The starting design is a 79-residue minibinder that rests its first helix, a loop and two strands against a bacterial (2Fe-2S)-binding protein, at a site made mostly of loops.

Target sequence: MPKVLFVPLGKSRDIKSGSTILAAANQCGVPIGQSCSGEGLCGWCKVRIVAGAENMAPPGDLERKLIKEKAFDTDERAACLAKVRGDIAVTTSYW

Starting binder sequence: GPYSESRVTLRFLFPASVSKLDAMRIAWRAVKRHPDIAEAADDPSVEETPEGIEFRARVLASAHDELFRLIDDEYRRFQ

A model of the two together, with the target as the first chain:
């Protein structure tokens, strides 16, 4: 099962392939900012992939639109939309 | 189309006693009060500085003062 490591919190979660980063965070009580609508349209669920970016599913249409509109850096993904296929490590500025 | 509205950096300094997570929660509550302002605020981050915990975001210039005021108001409610 893919593992998501939440740096520097020392927490991790094994999840089913295709689950979102946000789902992994919620399952182990890691706080991630969420949009006003809860659907990831404002970009506040942004996380940085510090390891294993090649283990992420590519962004879907909605996430690509959000990445463009909110000017995410190349190592940044929307946790509420971004799906995990293998081991990754992620961080935010507020952990 | 014509030029997009300029963005500026909003900086809000919290006392060092406020955790980074709480600083983000306070800013999050402020954004949620005004959905239009929420769409106007990009690239949120929180950093420790020698003077305290600093929240930063890129905001539309027209939204800066209102978002600053809302964060201040939410901080006062947080206490």
């Amino acid at each position: 099962m893919p593992k998501v490591l939440f740096v520097p919190l020392g927490k991790s979660r094994d999840i089913k392939s295709g689950s979102t980063i946000l789902a992994a965070a919620n399952q182990c009580g890691v706080p991630i900012g969420q949009s006003c609508s809860g659907e990831g349209l404002c970009g506040w669920c942004k996380v940085r992939i510090v390891a294993g970016a090649e283990n992420m599913a590519p962004p879907g249409d909605l996430e690509r639109k959000l990445i463009k509109e909110k000017a995410f850096d190349t190592d940044e993904r929307a946790a509420c939309l971004a799906k995990v296929r293998g081991d990754i490590a992620v961080t935010t500025s507020y952990w | 189309g014509p030029y997009s509205e300029s963005r500026v950096t909003l900086r809000f300094l919290f006392p060092a006693s406020v955790s980074k997570l709480d600083a983000m929660r306070i800013a999050w509550r402020a954004v949620k009060r005004h959905p239009d302002i929420a769409e106007a605020a990009d690239d949120p981050s929180v950093e420790e500085t020698p003077e305290g915990i600093e929240f930063r975001a890129r905001v539309l210039a027209s939204a800066h003062d209102e978002l600053f005021r809302l964060i201040d108001d939410e901080y006062r409610r947080f206490q």

Target Trp44 is surrounded by binder Met24, Trp28, Val31, Pro44 and Phe55, while target Tyr94 meets binder Lys20, Leu21, Met24 and Val46. In the binder's loop, Asp42 and Asp43 form salt bridges with target Lys70 and Lys46, respectively. Every structure and change in binding described here is computed, not measured. Each trial makes replacements in the incumbent, the best binder so far.

Trial 1. What does M24F+W28H do in the first helix? Met24 lies against target Trp44 and Tyr94. Trp28 touches target Gly33, Gln34 and Trp44 and hydrogen-bonds to the Gln34 backbone.

Result: Computed binding goes up, and this design becomes the incumbent. Phe24 adds target Gly33 to methionine's contacts and His28 preserves tryptophan's, though Leu21 stops packing against target Tyr94. A phenyl ring may suit the aromatic patch, but either replacement could be responsible.

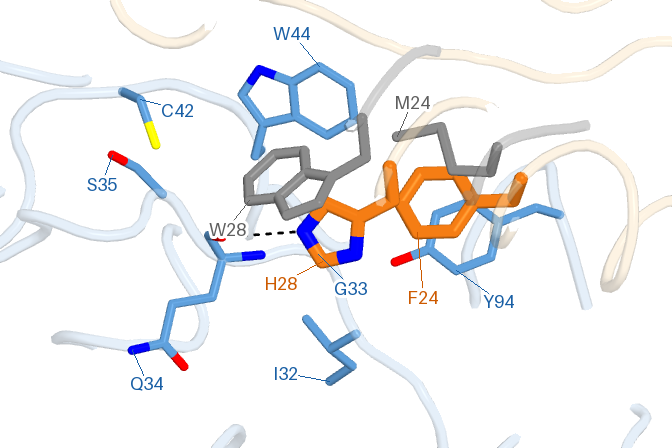
M24F+W28H near target Gly33, Gln34, Trp44 and Tyr94, with old side chains gray, new ones orange and target residues blue. The close-ups each come from a single predicted structure, whose polar contacts are dashed; some don't hold up in repeat predictions, and the text doesn't count them.

Trial 2. How does the loop respond to I37H+D43A? Ile37 has no steady partner, and Asp43 pairs with target Lys46.

Result: Predicted affinity increases, so both replacements stay. His37 rests on target Ser35 and hydrogen-bonds to its side chain and backbone. Ala43 packs against target Lys46, and Asp42 gains a backbone hydrogen bond to target Trp44. The new polar contacts plausibly outweigh the lost salt bridge.

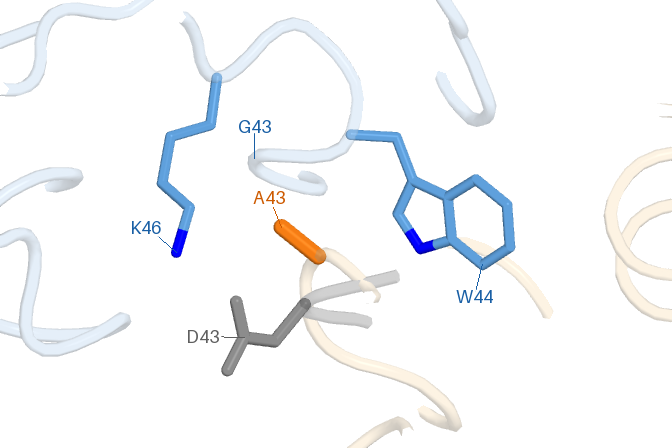
D43A beside target Gly43, Trp44 and Lys46.

Trial 3. What follows from F24Y+A43E+E47D? Phe24 contacts target Gly33, Trp44 and Tyr94, Ala43 meets target Lys46, and Glu47, on the second strand, makes no lasting contact.

Result: Computed binding goes down sharply, and the incumbent stands. The variant cannot be placed reliably on the target, so no contacts explain the loss. Burying tyrosine's hydroxyl is one possible cost.

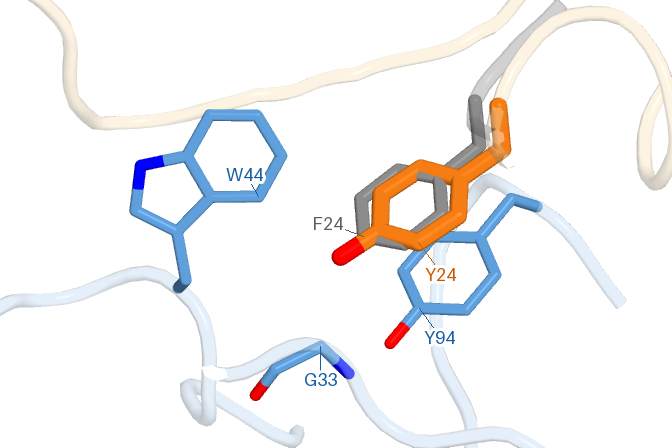
F24Y with target Gly33, Trp44 and Tyr94.

Trial 4. What happens when L21F+V31F adds rings to the first helix? Leu21 sits against target Pro31, and Val31 against target Trp44.

Result: Predicted affinity decreases greatly, and neither is kept. Both rings retain those partners, but binder Ala41 and Asp42 lose their backbone hydrogen bonds to target Trp44, and His28 leaves target Gly33. The loop picks up contacts with target Lys70 and Phe72, suggesting that the added bulk shifts it.

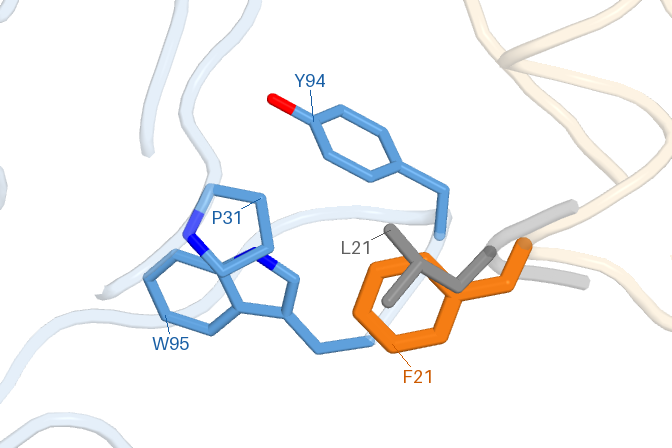
L21F near target Pro31, Tyr94 and Trp95.

Trial 5. How does H28Q fare? His28 touches target Gly33, Gln34 and Trp44 and hydrogen-bonds to the Gln34 backbone.

Result: Computed binding goes up, and Gln28 joins the incumbent. It keeps the hydrogen bond and the packing against target Trp44, while binder Lys32 now reaches target Ser35. Tryptophan, histidine and glutamine all offer a side-chain NH, so donating this bond probably matters more than having a ring.

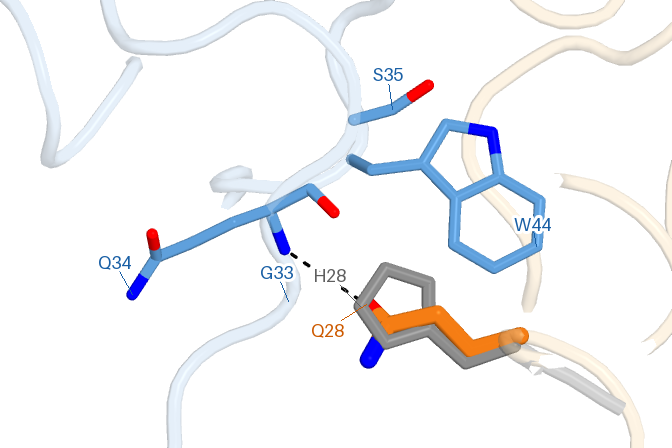
H28Q among target Gly33, Gln34, Ser35 and Trp44.

Trial 6. What does V46L do on the second strand? Val46 makes a backbone hydrogen bond to target Ser93 and leans on target Tyr94.

Result: Predicted affinity is essentially unchanged, and valine stays. Leucine makes the same contacts, so its extra carbon apparently finds nothing useful to fill.

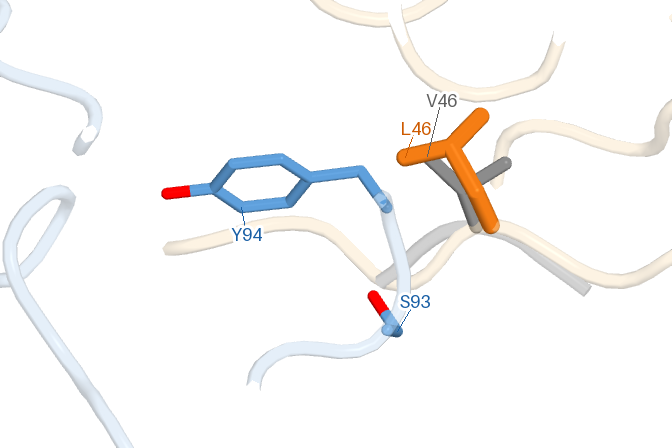
V46L beside target Ser93 and Tyr94.

Trial 7. What is the effect of L21E? In the incumbent, Leu21 packs against target Pro31 and shares a backbone-to-backbone hydrogen bond with target Tyr94.

Result: There is a large decrease in predicted affinity, and leucine remains. Glu21 holds both contacts, although Ala43 parts from target Lys46. A likely cost is stripping water from a carboxylate beside a nonpolar proline ring, which offers no compensating charge.

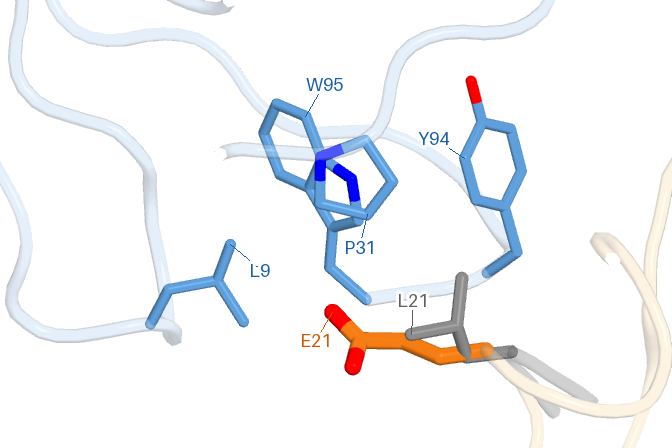
L21E with target Leu9, Pro31, Tyr94 and Trp95.

Trial 8. What about L21F alone? It exchanges the leucine against target Pro31 for a larger nonpolar residue.

Result: Computed binding goes down steeply, leaving the incumbent in place. Phe21 still touches the proline but loses the backbone bond with target Tyr94, and Ala43 leaves target Lys46. Contacts gained with target Gly33 and Lys70 do not compensate. Position 21 seems to need leucine's shape as well as its nonpolar character.

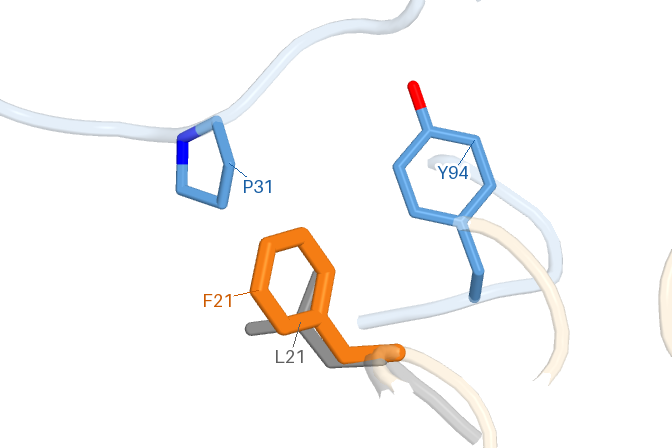
L21F next to target Pro31 and Tyr94.

Trial 9. How does S45D+V46L compare? Ser45 only grazes target Ser93, while Val46 bonds to that serine through its backbone and touches target Tyr94.

Result: Computed binding holds about level, and the pair is not adopted. The contacts are as before, suggesting that position 45 is peripheral enough to tolerate a small charged residue.

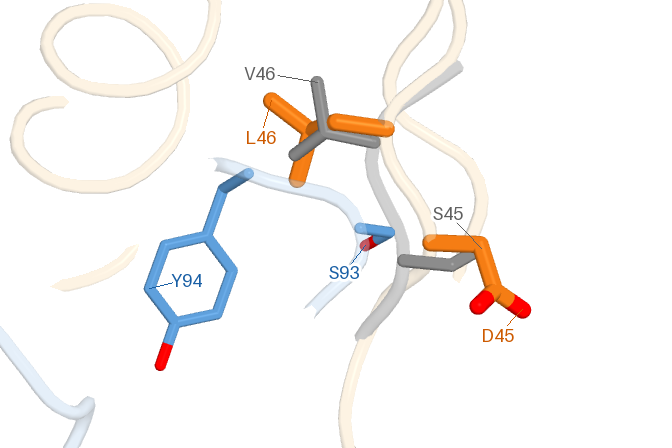
S45D+V46L alongside target Ser93 and Tyr94.

Trial 10. What comes of E39D+S45D+H64F? In the incumbent, neither loop residue Glu39 nor second-helix His64 has a steady target contact, and Ser45 just brushes target Ser93.

Result: Predicted affinity increases, and all three are carried forward. Asp39 forms a salt bridge with target Lys70, while Asp45 stays marginal and Phe64 finds no partner. The shorter acid may position its charge better, although the trial does not isolate that replacement.

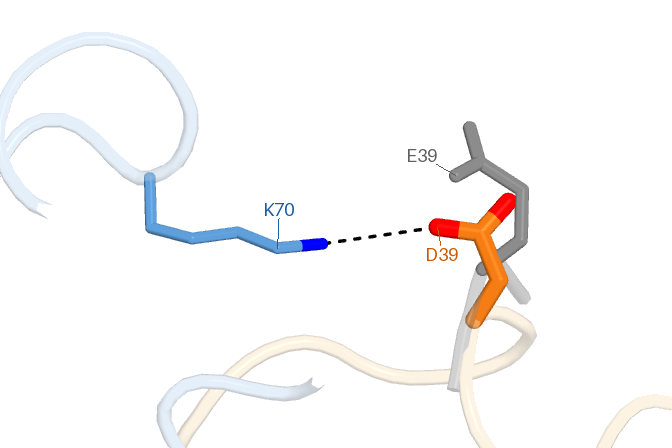
E39D with target Lys70.

Trial 11. What does A27F+D45M change? Ala27, in the first helix, scarcely reaches target Trp44, and Asp45 is at the fringe of target Ser93.

Result: Computed binding goes down a long way, so both are dropped. Phe27 and Met45 now pack against those respective residues. Binder Ala43 also reaches target Trp44, but Phe55 loses it. The new ring may displace existing packing around an already crowded tryptophan.

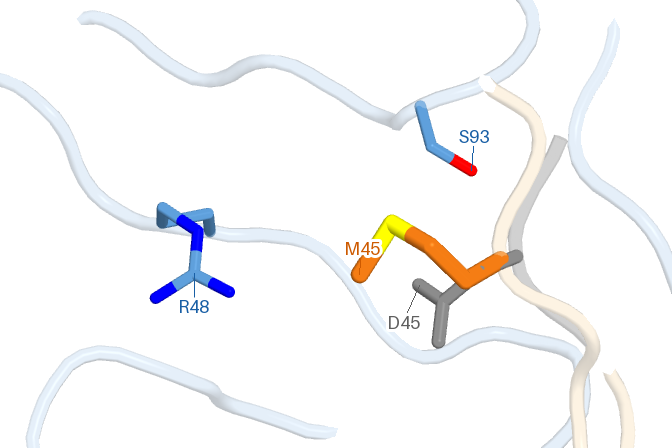
D45M near target Arg48 and Ser93.

Trial 12. How does L21I+R25E+A38G turn out? Leu21 rests on target Pro31, which Arg25 merely skims. Ala38 lightly touches target Ser35, Cys36, Leu41 and Cys42.

Result: Predicted affinity decreases, and the incumbent is retained. Ile21 keeps the backbone bond with target Tyr94 but loses the proline, while Glu25 and Gly38 make only faint contact. Gln28 gains target Gly33, and His37 loses its bond to the target Ser35 backbone. Isoleucine's different branching or a looser loop could be to blame.

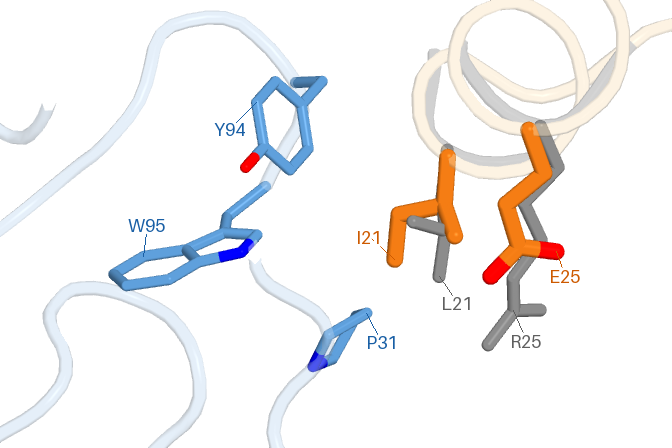
L21I+R25E near target Pro31, Tyr94 and Trp95.

Trial 13. What does A41F do in the loop? Ala41 hydrogen-bonds through its backbone to target Trp44.

Result: Predicted affinity decreases markedly, and alanine stays. Phe41 packs against the tryptophan, but the hydrogen bond disappears, as does Asp39's salt bridge to target Lys70. New contacts, including an Asp45 salt bridge to target Lys46, fail to make up the difference. A small side chain probably lets the loop's backbone approach closely.

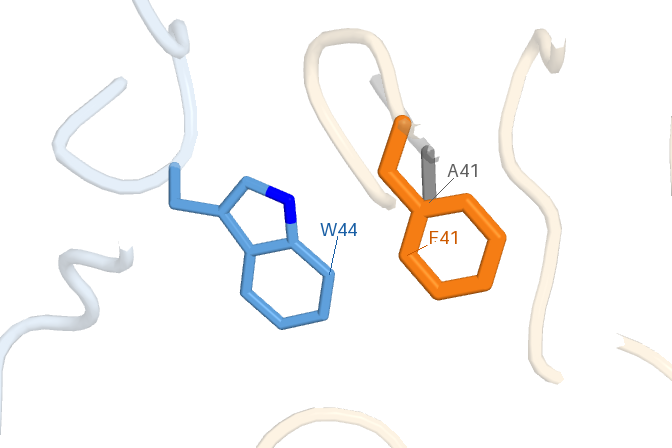
A41F beside target Trp44.

Trial 14. What happens with K20D+F24T? Lys20 lies along target Tyr94, and Phe24 spans target Gly33, Trp44 and Tyr94.

Result: Computed binding goes down heavily, and the variant is discarded. No trustworthy bound arrangement emerges. Both new residues are shorter and polar, so they presumably cover the target's rings poorly, but their effects cannot be separated.

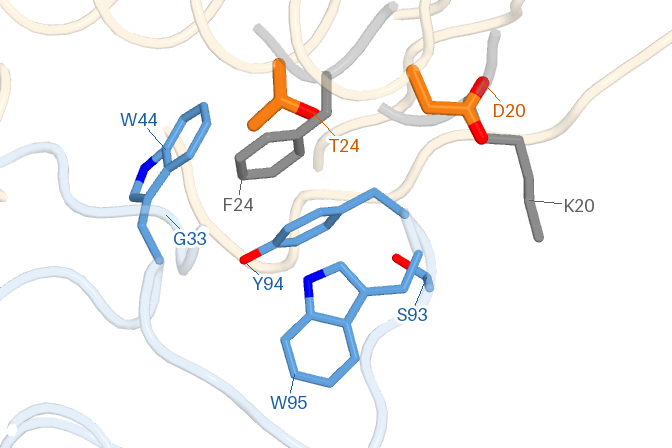
K20D+F24T with target Gly33, Trp44, Tyr94 and Trp95.

Trial 15. Where does F24L+R25Q+A41E lead? Phe24 covers target Gly33, Trp44 and Tyr94, Arg25 grazes target Pro31, and Ala41's backbone bonds to target Trp44.

Result: The incumbent stays, as predicted affinity decreases by a wide margin. Leu24 misses target Gly33, and Gln25 has no steady partner. Glu41 touches and hydrogen-bonds to target Trp44, but its backbone now bonds to target Lys70. Despite some added packing, the binder loses Asp39's salt bridge and backbone bonds to target Tyr94 and Ser35, which suggests a broadly shifted fit.

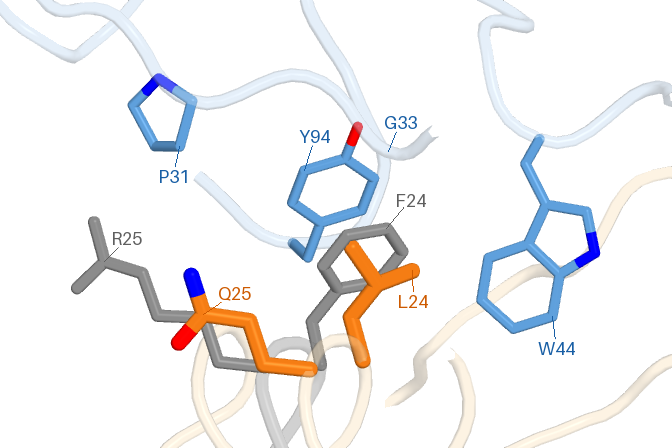
F24L+R25Q near target Pro31, Gly33, Trp44 and Tyr94.

Trial 16. How does L21K+P44N perform? Leu21 meets target Pro31 and bonds to the target Tyr94 backbone, while binder Pro44 sits against target Trp44.

Result: Computed binding goes down substantially, and neither is adopted. Lys21 hardly reaches either partner. Asn44 still touches the tryptophan, but His37's hydrogen bonds to target Ser35 and Asp39's salt bridge vanish. Losing leucine's packing and losing proline's rigidity may both contribute.

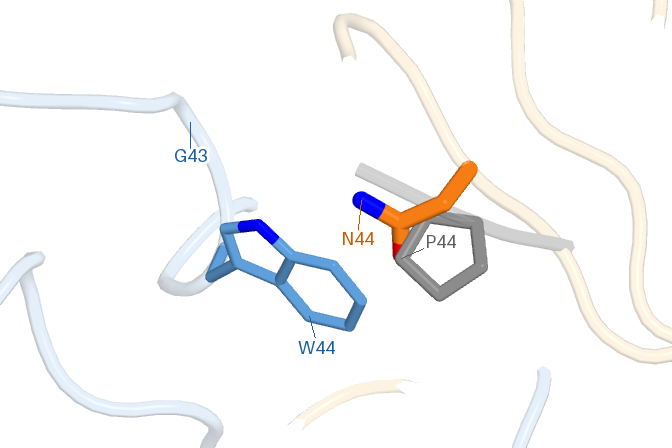
P44N beside target Gly43 and Trp44.

Trial 17. What is the effect of K20Q+P44I+F55M? Lys20 contacts target Tyr94, while binder Pro44 and third-strand Phe55 both contact target Trp44.

Result: Predicted affinity decreases severely, and the incumbent holds. The variant's placement is too uncertain for contacts to be read. Removing two rigid rings from around the tryptophan might weaken its enclosure.

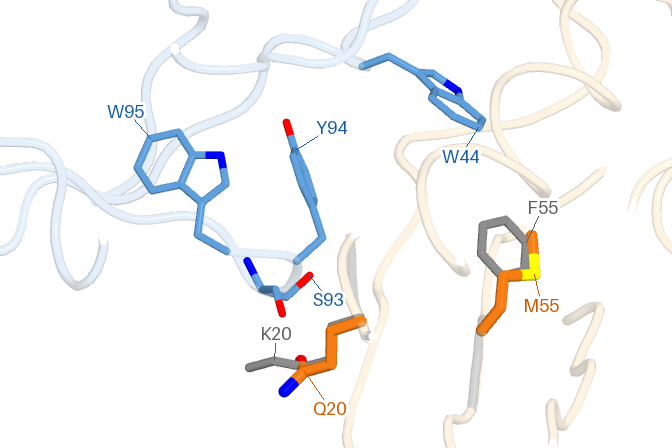
K20Q+F55M, laid onto the incumbent's pose, with target Trp44, Ser93, Tyr94 and Trp95.

Trial 18. What does D39E+A41S+P44S do to the loop? Asp39 pairs with target Lys70. Ala41's backbone bonds to target Trp44, against which binder Pro44 packs.

Result: Computed binding goes down, and none is kept. Glu39 only brushes the lysine, Ser41 bonds to the tryptophan through its side chain instead, and Ser44 retains contact. Some packing appears elsewhere, but His37 loses a backbone bond to target Ser35. The missing salt bridge and a more flexible loop are both plausible causes.

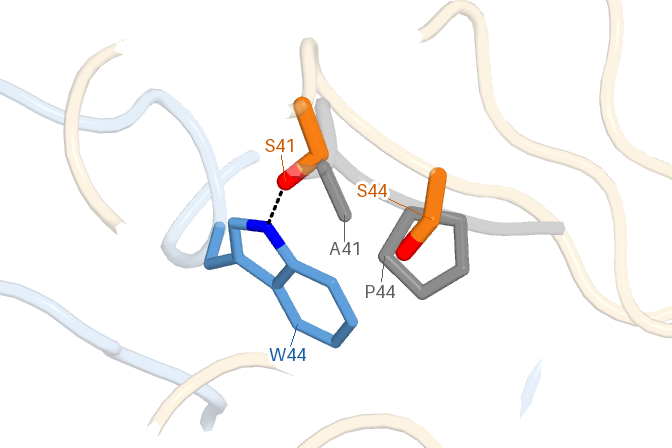
A41S+P44S around target Trp44.

The best design overall is the incumbent from trial 10, which differs from the start by M24F+W28Q+I37H+E39D+D43A+S45D+H64F. Its predicted affinity is far higher than the starting design's, and its interface is modelled with confidence.

Final binder sequence: GPYSESRVTLRFLFPASVSKLDAFRIAQRAVKRHPDHADAADAPDVEETPEGIEFRARVLASAFDELFRLIDDEYRRFQ

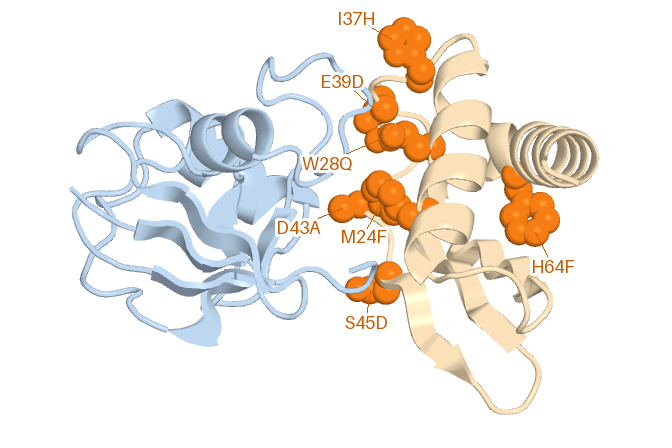
The whole final complex, with the target pale blue, the binder pale orange and side chains that differ from the start as orange spheres.

The predictions favor a binder that fits closely around target Trp44 and Tyr94. Binder Phe24 spans both rings, with Val31, Pro44 and Phe55 enclosing the tryptophan and Lys20 and Val46 covering the tyrosine. Leucine serves about as well as valine at binder position 46. Position 21 favors leucine against target Pro31, and position 28 a hydrogen-bond donor such as glutamine for the target Gln34 backbone.

In the binder's loop, the favored arrangement has His37 bonding to target Ser35, Asp39 and Asp42 pairing with target Lys70, and a small Ala41 whose backbone reaches target Trp44. Several of these preferences rest on combined replacements, and no contact establishes a role for Phe64.

The clearest things to avoid are glutamate or phenylalanine at binder position 21 and phenylalanine at 41, each of which alone greatly decreases predicted affinity. Combinations that replace Phe24 or Pro44, or put rings at 27 or 31, also lower computed binding. Across these trials, the predictions favor preserving backbone hydrogen bonds and snug packing over adding bulk to gain contacts.